Interviewer: The target is a bacterial HicB family antitoxin from a type II toxin-antitoxin system.

Its sequence: MKREFMVYIQWDAESKMFIGTVPALPAAHSYAPTIELLRENIKEAIELVLEDHGESYEDMPTFISLESISIAG

The starting nanobody, numbered sequentially along its chain: EVQLVESGGGLVQPGGSLRLSCAASGGTSRSISWGWFRQAPGKEREFVAAILIRSGYTAYADSVKGRFTISADNSKNTAYLQMNSLKPEDTAVYYCAKQSVPRPIDWGQGTLVTVSS

The two are predicted to dock like this:
Amino acid sequence: MKREFMVYIQWDAESKMFIGTVPALPAAHSYAPTIELLRENIKEAIELVLEDHGESYEDMPTFISLESISIAG
Amino acid sequence: EVQLVESGGGLVQPGGSLRLSCAASGGTSRSISWGWFRQAPGKEREFVAAILIRSGYTAYADSVKGRFTISADNSKNTAYLQMNSLKPEDTAVYYCAKQSVPRPIDWGQGTLVTVSS
């Protein structure tokens, strides 16, 4: 069974690394100097988090969208 | 609570070799990867090498490919960096790093490598 997880990727200028976070699995995150290495790190982080918390594939939230919301300023 | 201790640094002539070790202690998190970084005087810290613990996938900075080899003995909670064909440009403080979930990157204190005649 294959599952897909959305990964939010940001550049952190202080550390000079990409940061990957997984909205559906907040404990799964990683840093890497390249996006290629980040993808490998995040894959392992996701696997480890799923193992630690047990798995309920049928109960996982479904991704719909990532949106920008403006606030008066 | 996770401590990383580097060792193996020192003075070596150009063309020489050194082997760095990084031993980890403590921690209750699941480990993802080991990394080595370095920082030369007056420069920003740069990536050197990484190894993923479960898959064994490795990545290297272009400047060290073919000369440096990262490895790990996960039963001893230890990572290594074999540095061959050393150049003066490799002179730096070398830091190991370990990534585990759900915690931030853990960093060692650094070990100085000087490549000079």

Designer: Every structure here, and every verdict on binding, is computed rather than measured.

Interviewer: What does R103G do? In the binder's CDR3, R103 makes a backbone hydrogen bond to target H29.

Designer: By the model, this variant is more likely to bind, and it becomes the baseline. Glycine keeps the bond, which suggests the long side chain is dispensable or even a burden.

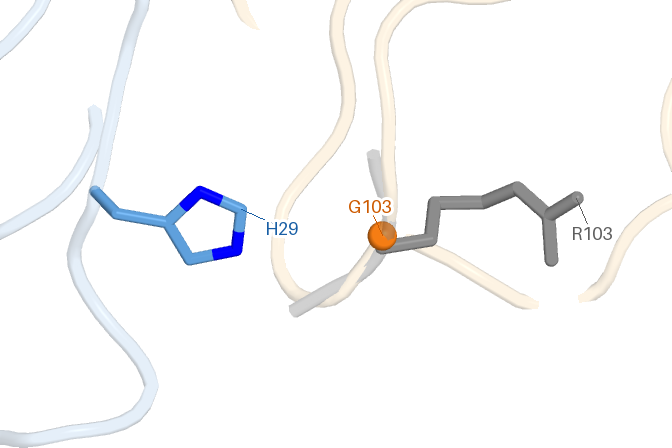
R103G beside target H29, with the old side chain gray, the new one orange and target residues blue. Each close-up shows one of several predicted models, with close polar atoms joined by dashes; a bond that most other predictions lack is treated as absent in the text.

Interviewer: And R30L with I32T, in CDR1? R30 touches target L48 and forms salt bridges with E51 and D52, while I32 lies against target N41, E44 and A45.

Designer: The model rates binding less likely. Threonine adds a hydrogen bond to target N41, but leucine cannot keep the salt bridges. Either mutation could be responsible.

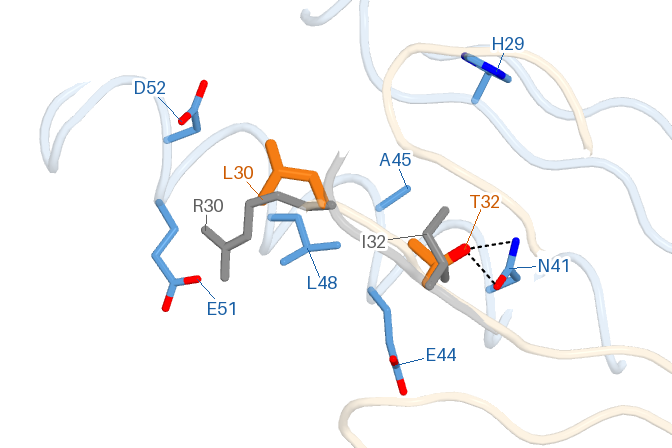
R30L and I32T near target N41, E44, A45, L48, E51 and D52.

Interviewer: What about S55L? This CDR2 serine hydrogen-bonds to target E44.

Designer: Binding is predicted to be far less likely. No reliable complex emerges, so I can only guess that a greasy side chain suits this acidic surface poorly.

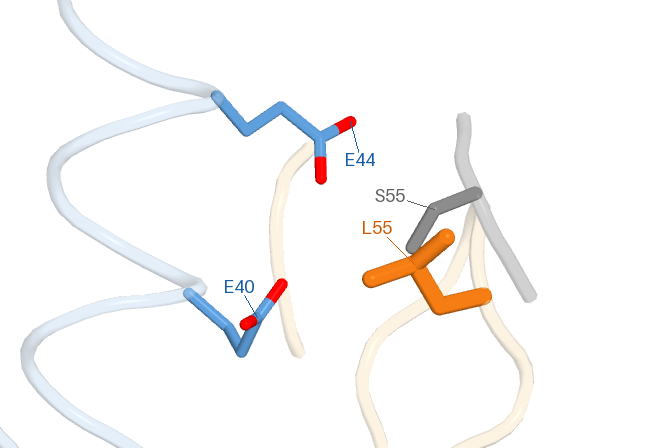
S55L with target E40 and E44.

Interviewer: Also in CDR2, L52 rests on target E40, N41 and E44. How does L52I fare?

Designer: It is more likely to bind in the model and joins the baseline. Isoleucine touches the same residues, and its branching may fit the helix better. Binder R54 trades a backbone bond for a salt bridge with target E44, while binder S55 loses its bonds there.

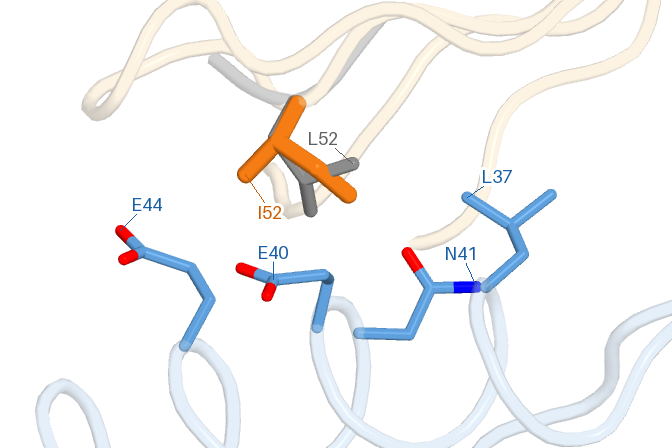
L52I among target L37, E40, N41 and E44.

Interviewer: Take S31Q with P102F. S31 only grazes target L48, and P102 grazes target A27 and H29.

Designer: That pair is computed as less likely to bind. Glutamine stays peripheral, while phenylalanine settles against target A27 and H29, and binder V101 loses target A45. Bulk may displace the loop, though neither mutation is isolated.

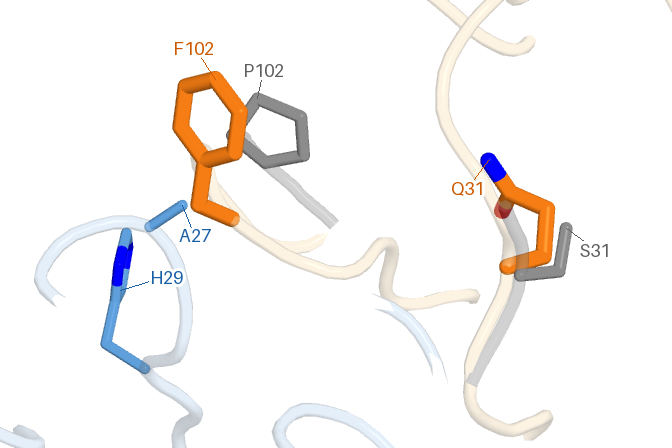
S31Q and P102F, with target A27 and H29.

Interviewer: What if that proline changes through P102G, alongside I105L? I105 leans on target Y31.

Designer: The model finds binding more likely, and both enter the baseline. G102 forms a backbone-to-backbone hydrogen bond with target A27, and L105 stays on target Y31. Unlike proline, glycine can donate a backbone hydrogen bond, which may help, but the credit belongs to the pair.

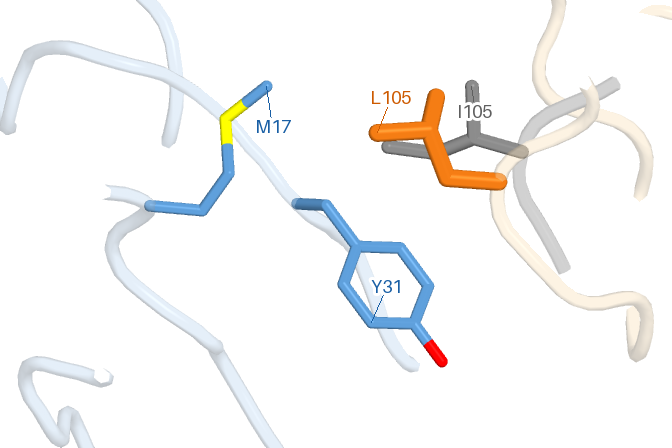
I105L near target M17 and Y31.

Interviewer: Then G102H, at the glycine bonded to target A27?

Designer: Far less likely to bind, says the model. Histidine loses the bond and hardly reaches A27. Probably the loop needs glycine's flexibility to approach so closely.

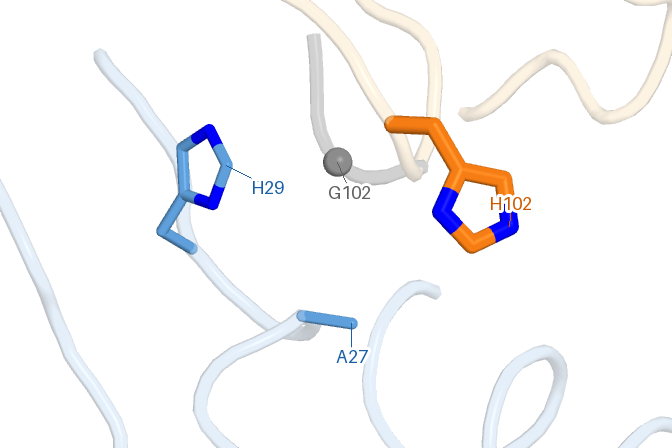
G102H beside target A27 and H29.

Interviewer: How about L105R, replacing the leucine on target Y31?

Designer: Predicted binding becomes much less likely. Arginine touches target M17 and Y31 and bonds to Y31's backbone, so the contacts alone don't explain it. Partly burying a charge among hydrophobic groups may be costly.

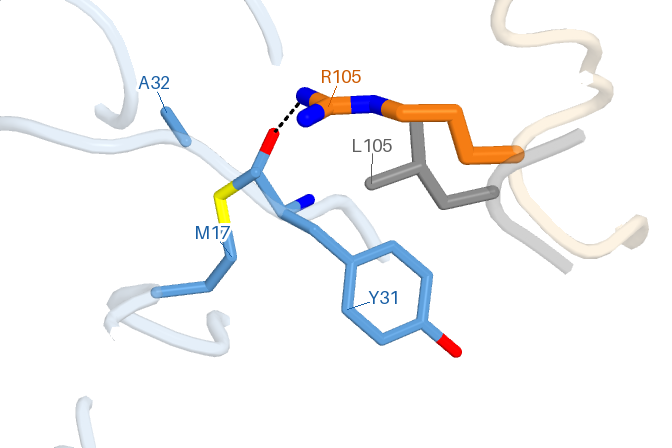
L105R with target M17, Y31 and A32.

Interviewer: And R54K? R54 contacts target E44 and L48, with a backbone bond to E44 and a salt bridge to E51.

Designer: It is about as likely to bind, by the model, so the baseline keeps arginine. Lysine loses target L48 but preserves both bonds, suggesting that either positive side chain serves.

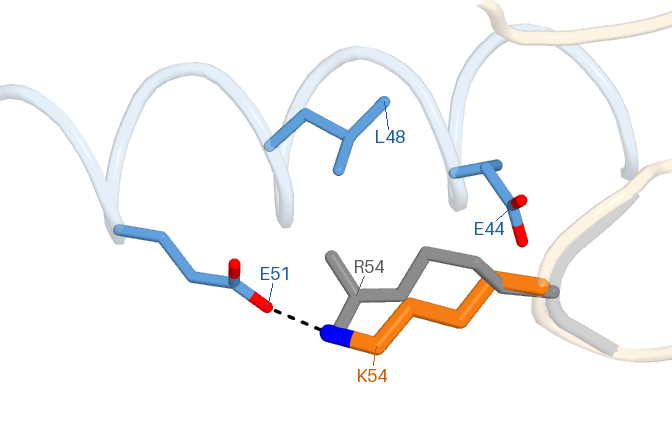
R54K near target E44, L48 and E51.

Interviewer: G103 holds target H29 through its backbone. What comes of G103F?

Designer: The variant is modelled as less likely to bind. That bond survives, but binder Q99 no longer lies against target Y31. As with arginine, a large side chain seems to offer nothing useful here.

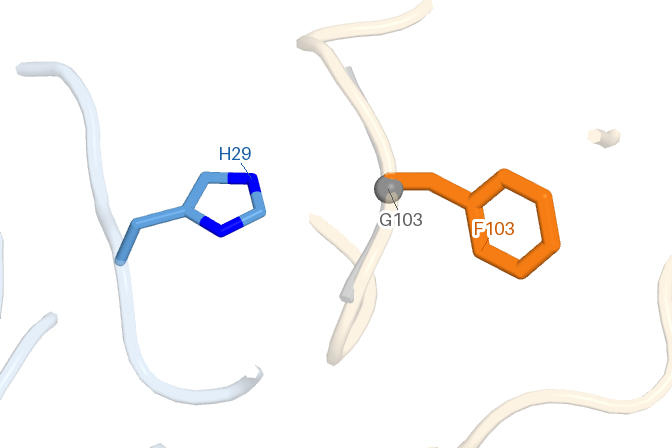
G103F beside target H29.

Interviewer: Consider I32L with S33G. I32 covers target N41, E44 and A45, and S33 hydrogen-bonds to N41.

Designer: Together they make binding far less likely in the model. Leucine loses target N41, and glycine makes no lasting contact. Releasing N41 at both positions may be the cause, though their shares are unknown.

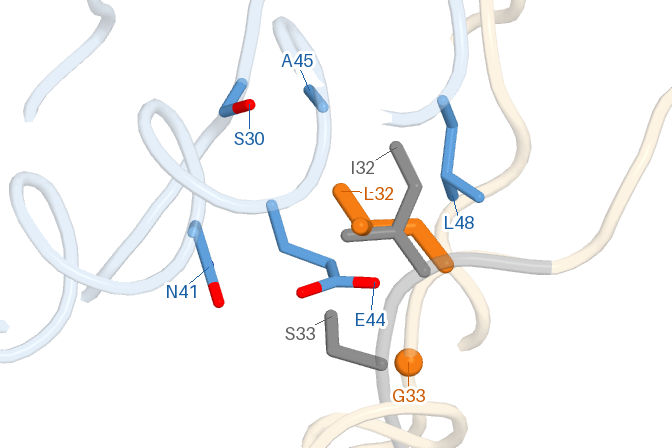
I32L and S33G near target N41, E44 and A45.

Interviewer: What of A50V with I52R? Both original residues touch target L37, and I52 also meets E40, N41 and E44.

Designer: The prediction is that binding is much less likely. There is no dependable structure to inspect, but two larger side chains might crowd the helix.

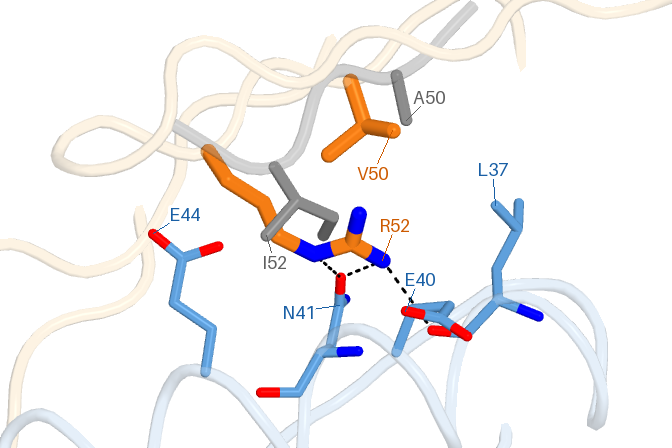
A50V and I52R with target L37, E40, N41 and E44.

Interviewer: And I52D alone, against that same patch?

Designer: Again far less likely to bind, by the model, which cannot place the binder with confidence. Aspartate plausibly sacrifices hydrophobic contact while repelling target E40 and E44.

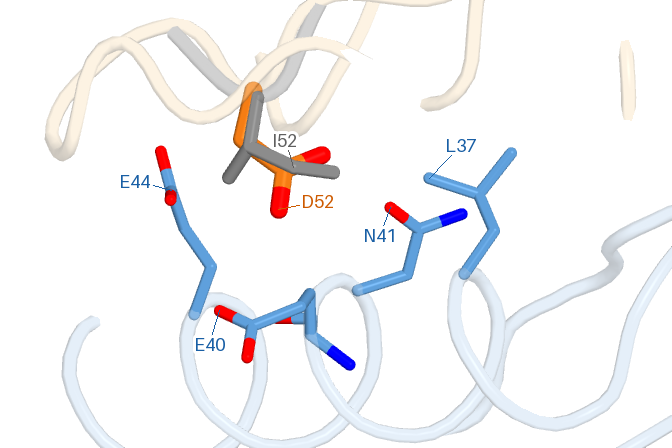
I52D with target L37, E40, N41 and E44.

Interviewer: How does I32Q do, where isoleucine sits on target N41, E44 and A45?

Designer: It comes out less likely to bind in the prediction. Glutamine adds hydrogen bonds to target H29 and N41, but these may not repay the cost of taking a polar group out of water.

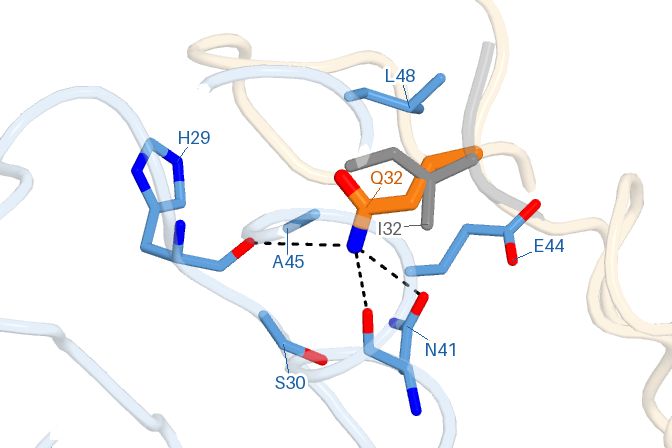
I32Q among target H29, N41, E44 and A45.

Interviewer: Suppose that isoleucine changes through I32F, together with S55R. S55 now only brushes target E44.

Designer: The model judges binding less likely. Phenylalanine extends to target L48, and arginine forms salt bridges with target E40 and E47 but sits near the target's positive K43. Crowding or repulsion could outweigh the gains.

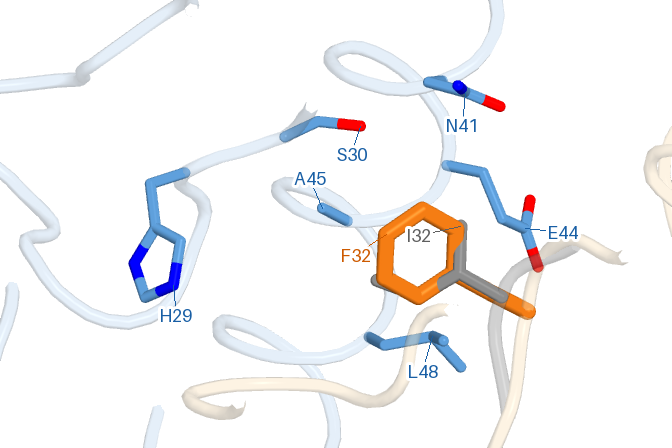
I32F near target N41, E44, A45 and L48.

Interviewer: What happens with A59R, at a CDR2 alanine that scarcely meets target L37?

Designer: The computed likelihood of binding is essentially unchanged, and alanine stays. Arginine only skims target T34, E36 and L37, so this position probably lies at the rim.

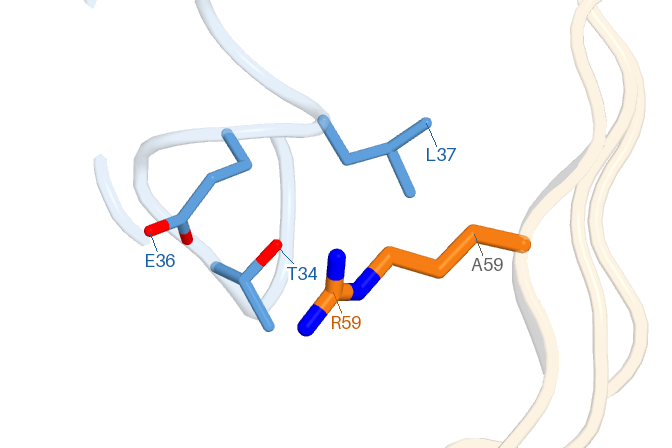
A59R beside target T34, E36 and L37.

Interviewer: And I52L with G103R, restoring two starting residues? I52 touches target L37, E40, N41 and E44, and G103 bonds to target H29.

Designer: That variant is far less likely to bind, according to the model. Leucine loses target L37, while arginine keeps the backbone bond. Those modest changes hardly explain the drop, but it agrees with the earlier single mutations.

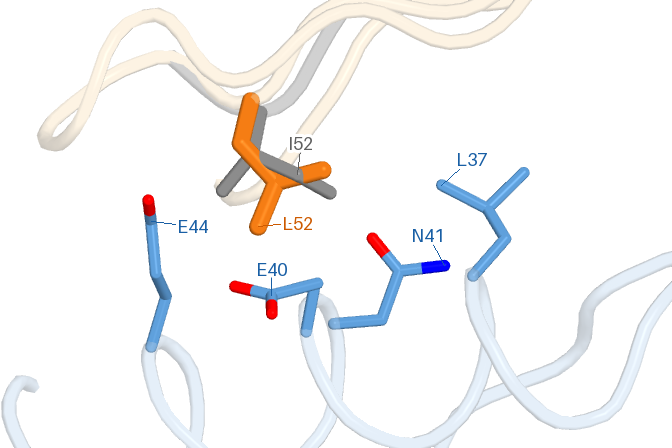
I52L among target L37, E40, N41 and E44.

Interviewer: In CDR3, Q99 lies on target Y31 and hydrogen-bonds to its backbone and to target N41. What does Q99V do?

Designer: It leaves the design less likely to bind, by the model. Valine makes only glancing contact with target S30, Y31 and N41. It presumably lacks the reach and polar tip to link strand and helix.

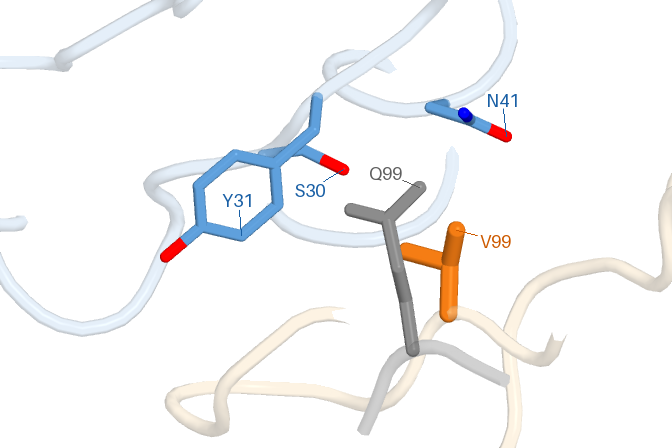
Q99V with target S30, Y31 and N41.

Interviewer: What about I32M, at the isoleucine on target N41, E44 and A45?

Designer: Binding is less likely in this prediction. Methionine gains target L48 but loses N41, suggesting that compact, branched isoleucine fits better than a long, flexible chain.

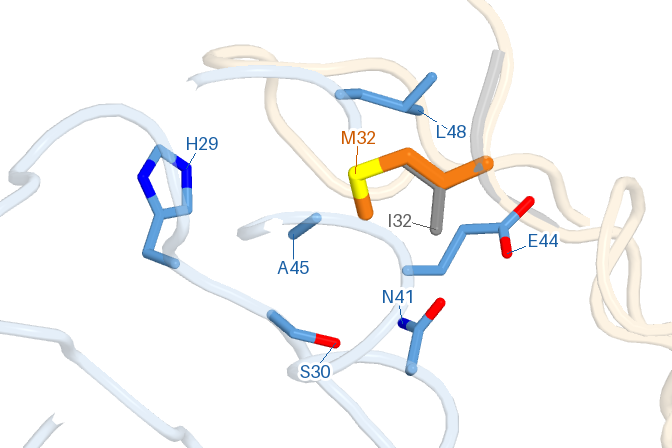
I32M near target N41, E44, A45 and L48.

Interviewer: Which design comes out best overall?

Designer: The baseline carrying L52I, P102G, R103G and I105L. By the model, it is far more likely to bind than the start, and its interface is predicted with confidence.

Its sequence: EVQLVESGGGLVQPGGSLRLSCAASGGTSRSISWGWFRQAPGKEREFVAAIIIRSGYTAYADSVKGRFTISADNSKNTAYLQMNSLKPEDTAVYYCAKQSVGGPLDWGQGTLVTVSS

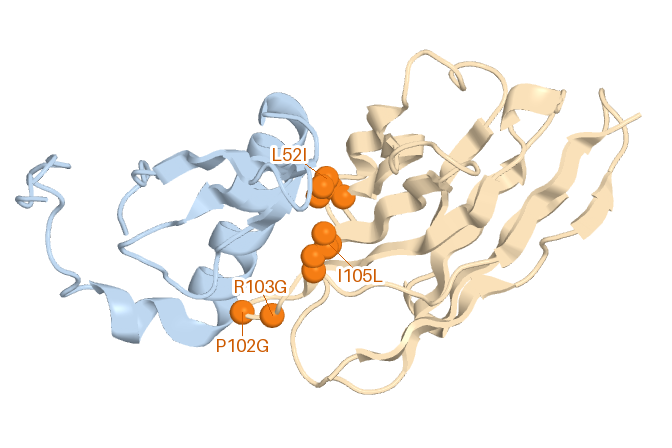
The whole final complex, target pale blue and binder pale orange, with side chains that differ from the start as orange spheres.

Interviewer: So what does this target want from a binder?

Designer: Along the target helix from L37 to D52, the predictions favor isoleucine at binder positions 32 and 52, flanked by positive charges. Binder R30 pairs with target E51 and D52, and either arginine or lysine serves at 54. Binder S33 and Q99 supply hydrogen bonds to target N41.

In CDR3, they favor glycines at 102 and 103, whose backbones bond to target A27 and H29, and a hydrophobic residue such as leucine at 105, against target Y31. The binder's framework F37 and F47 cover target M17, P33 and L37, though no variant tests them.

They disfavor bulk at binder positions 102 and 103, charge at 52 or 105, leucine at 55 and valine at 99. Extra hydrogen bonds or salt bridges do not by themselves make predicted binding more likely.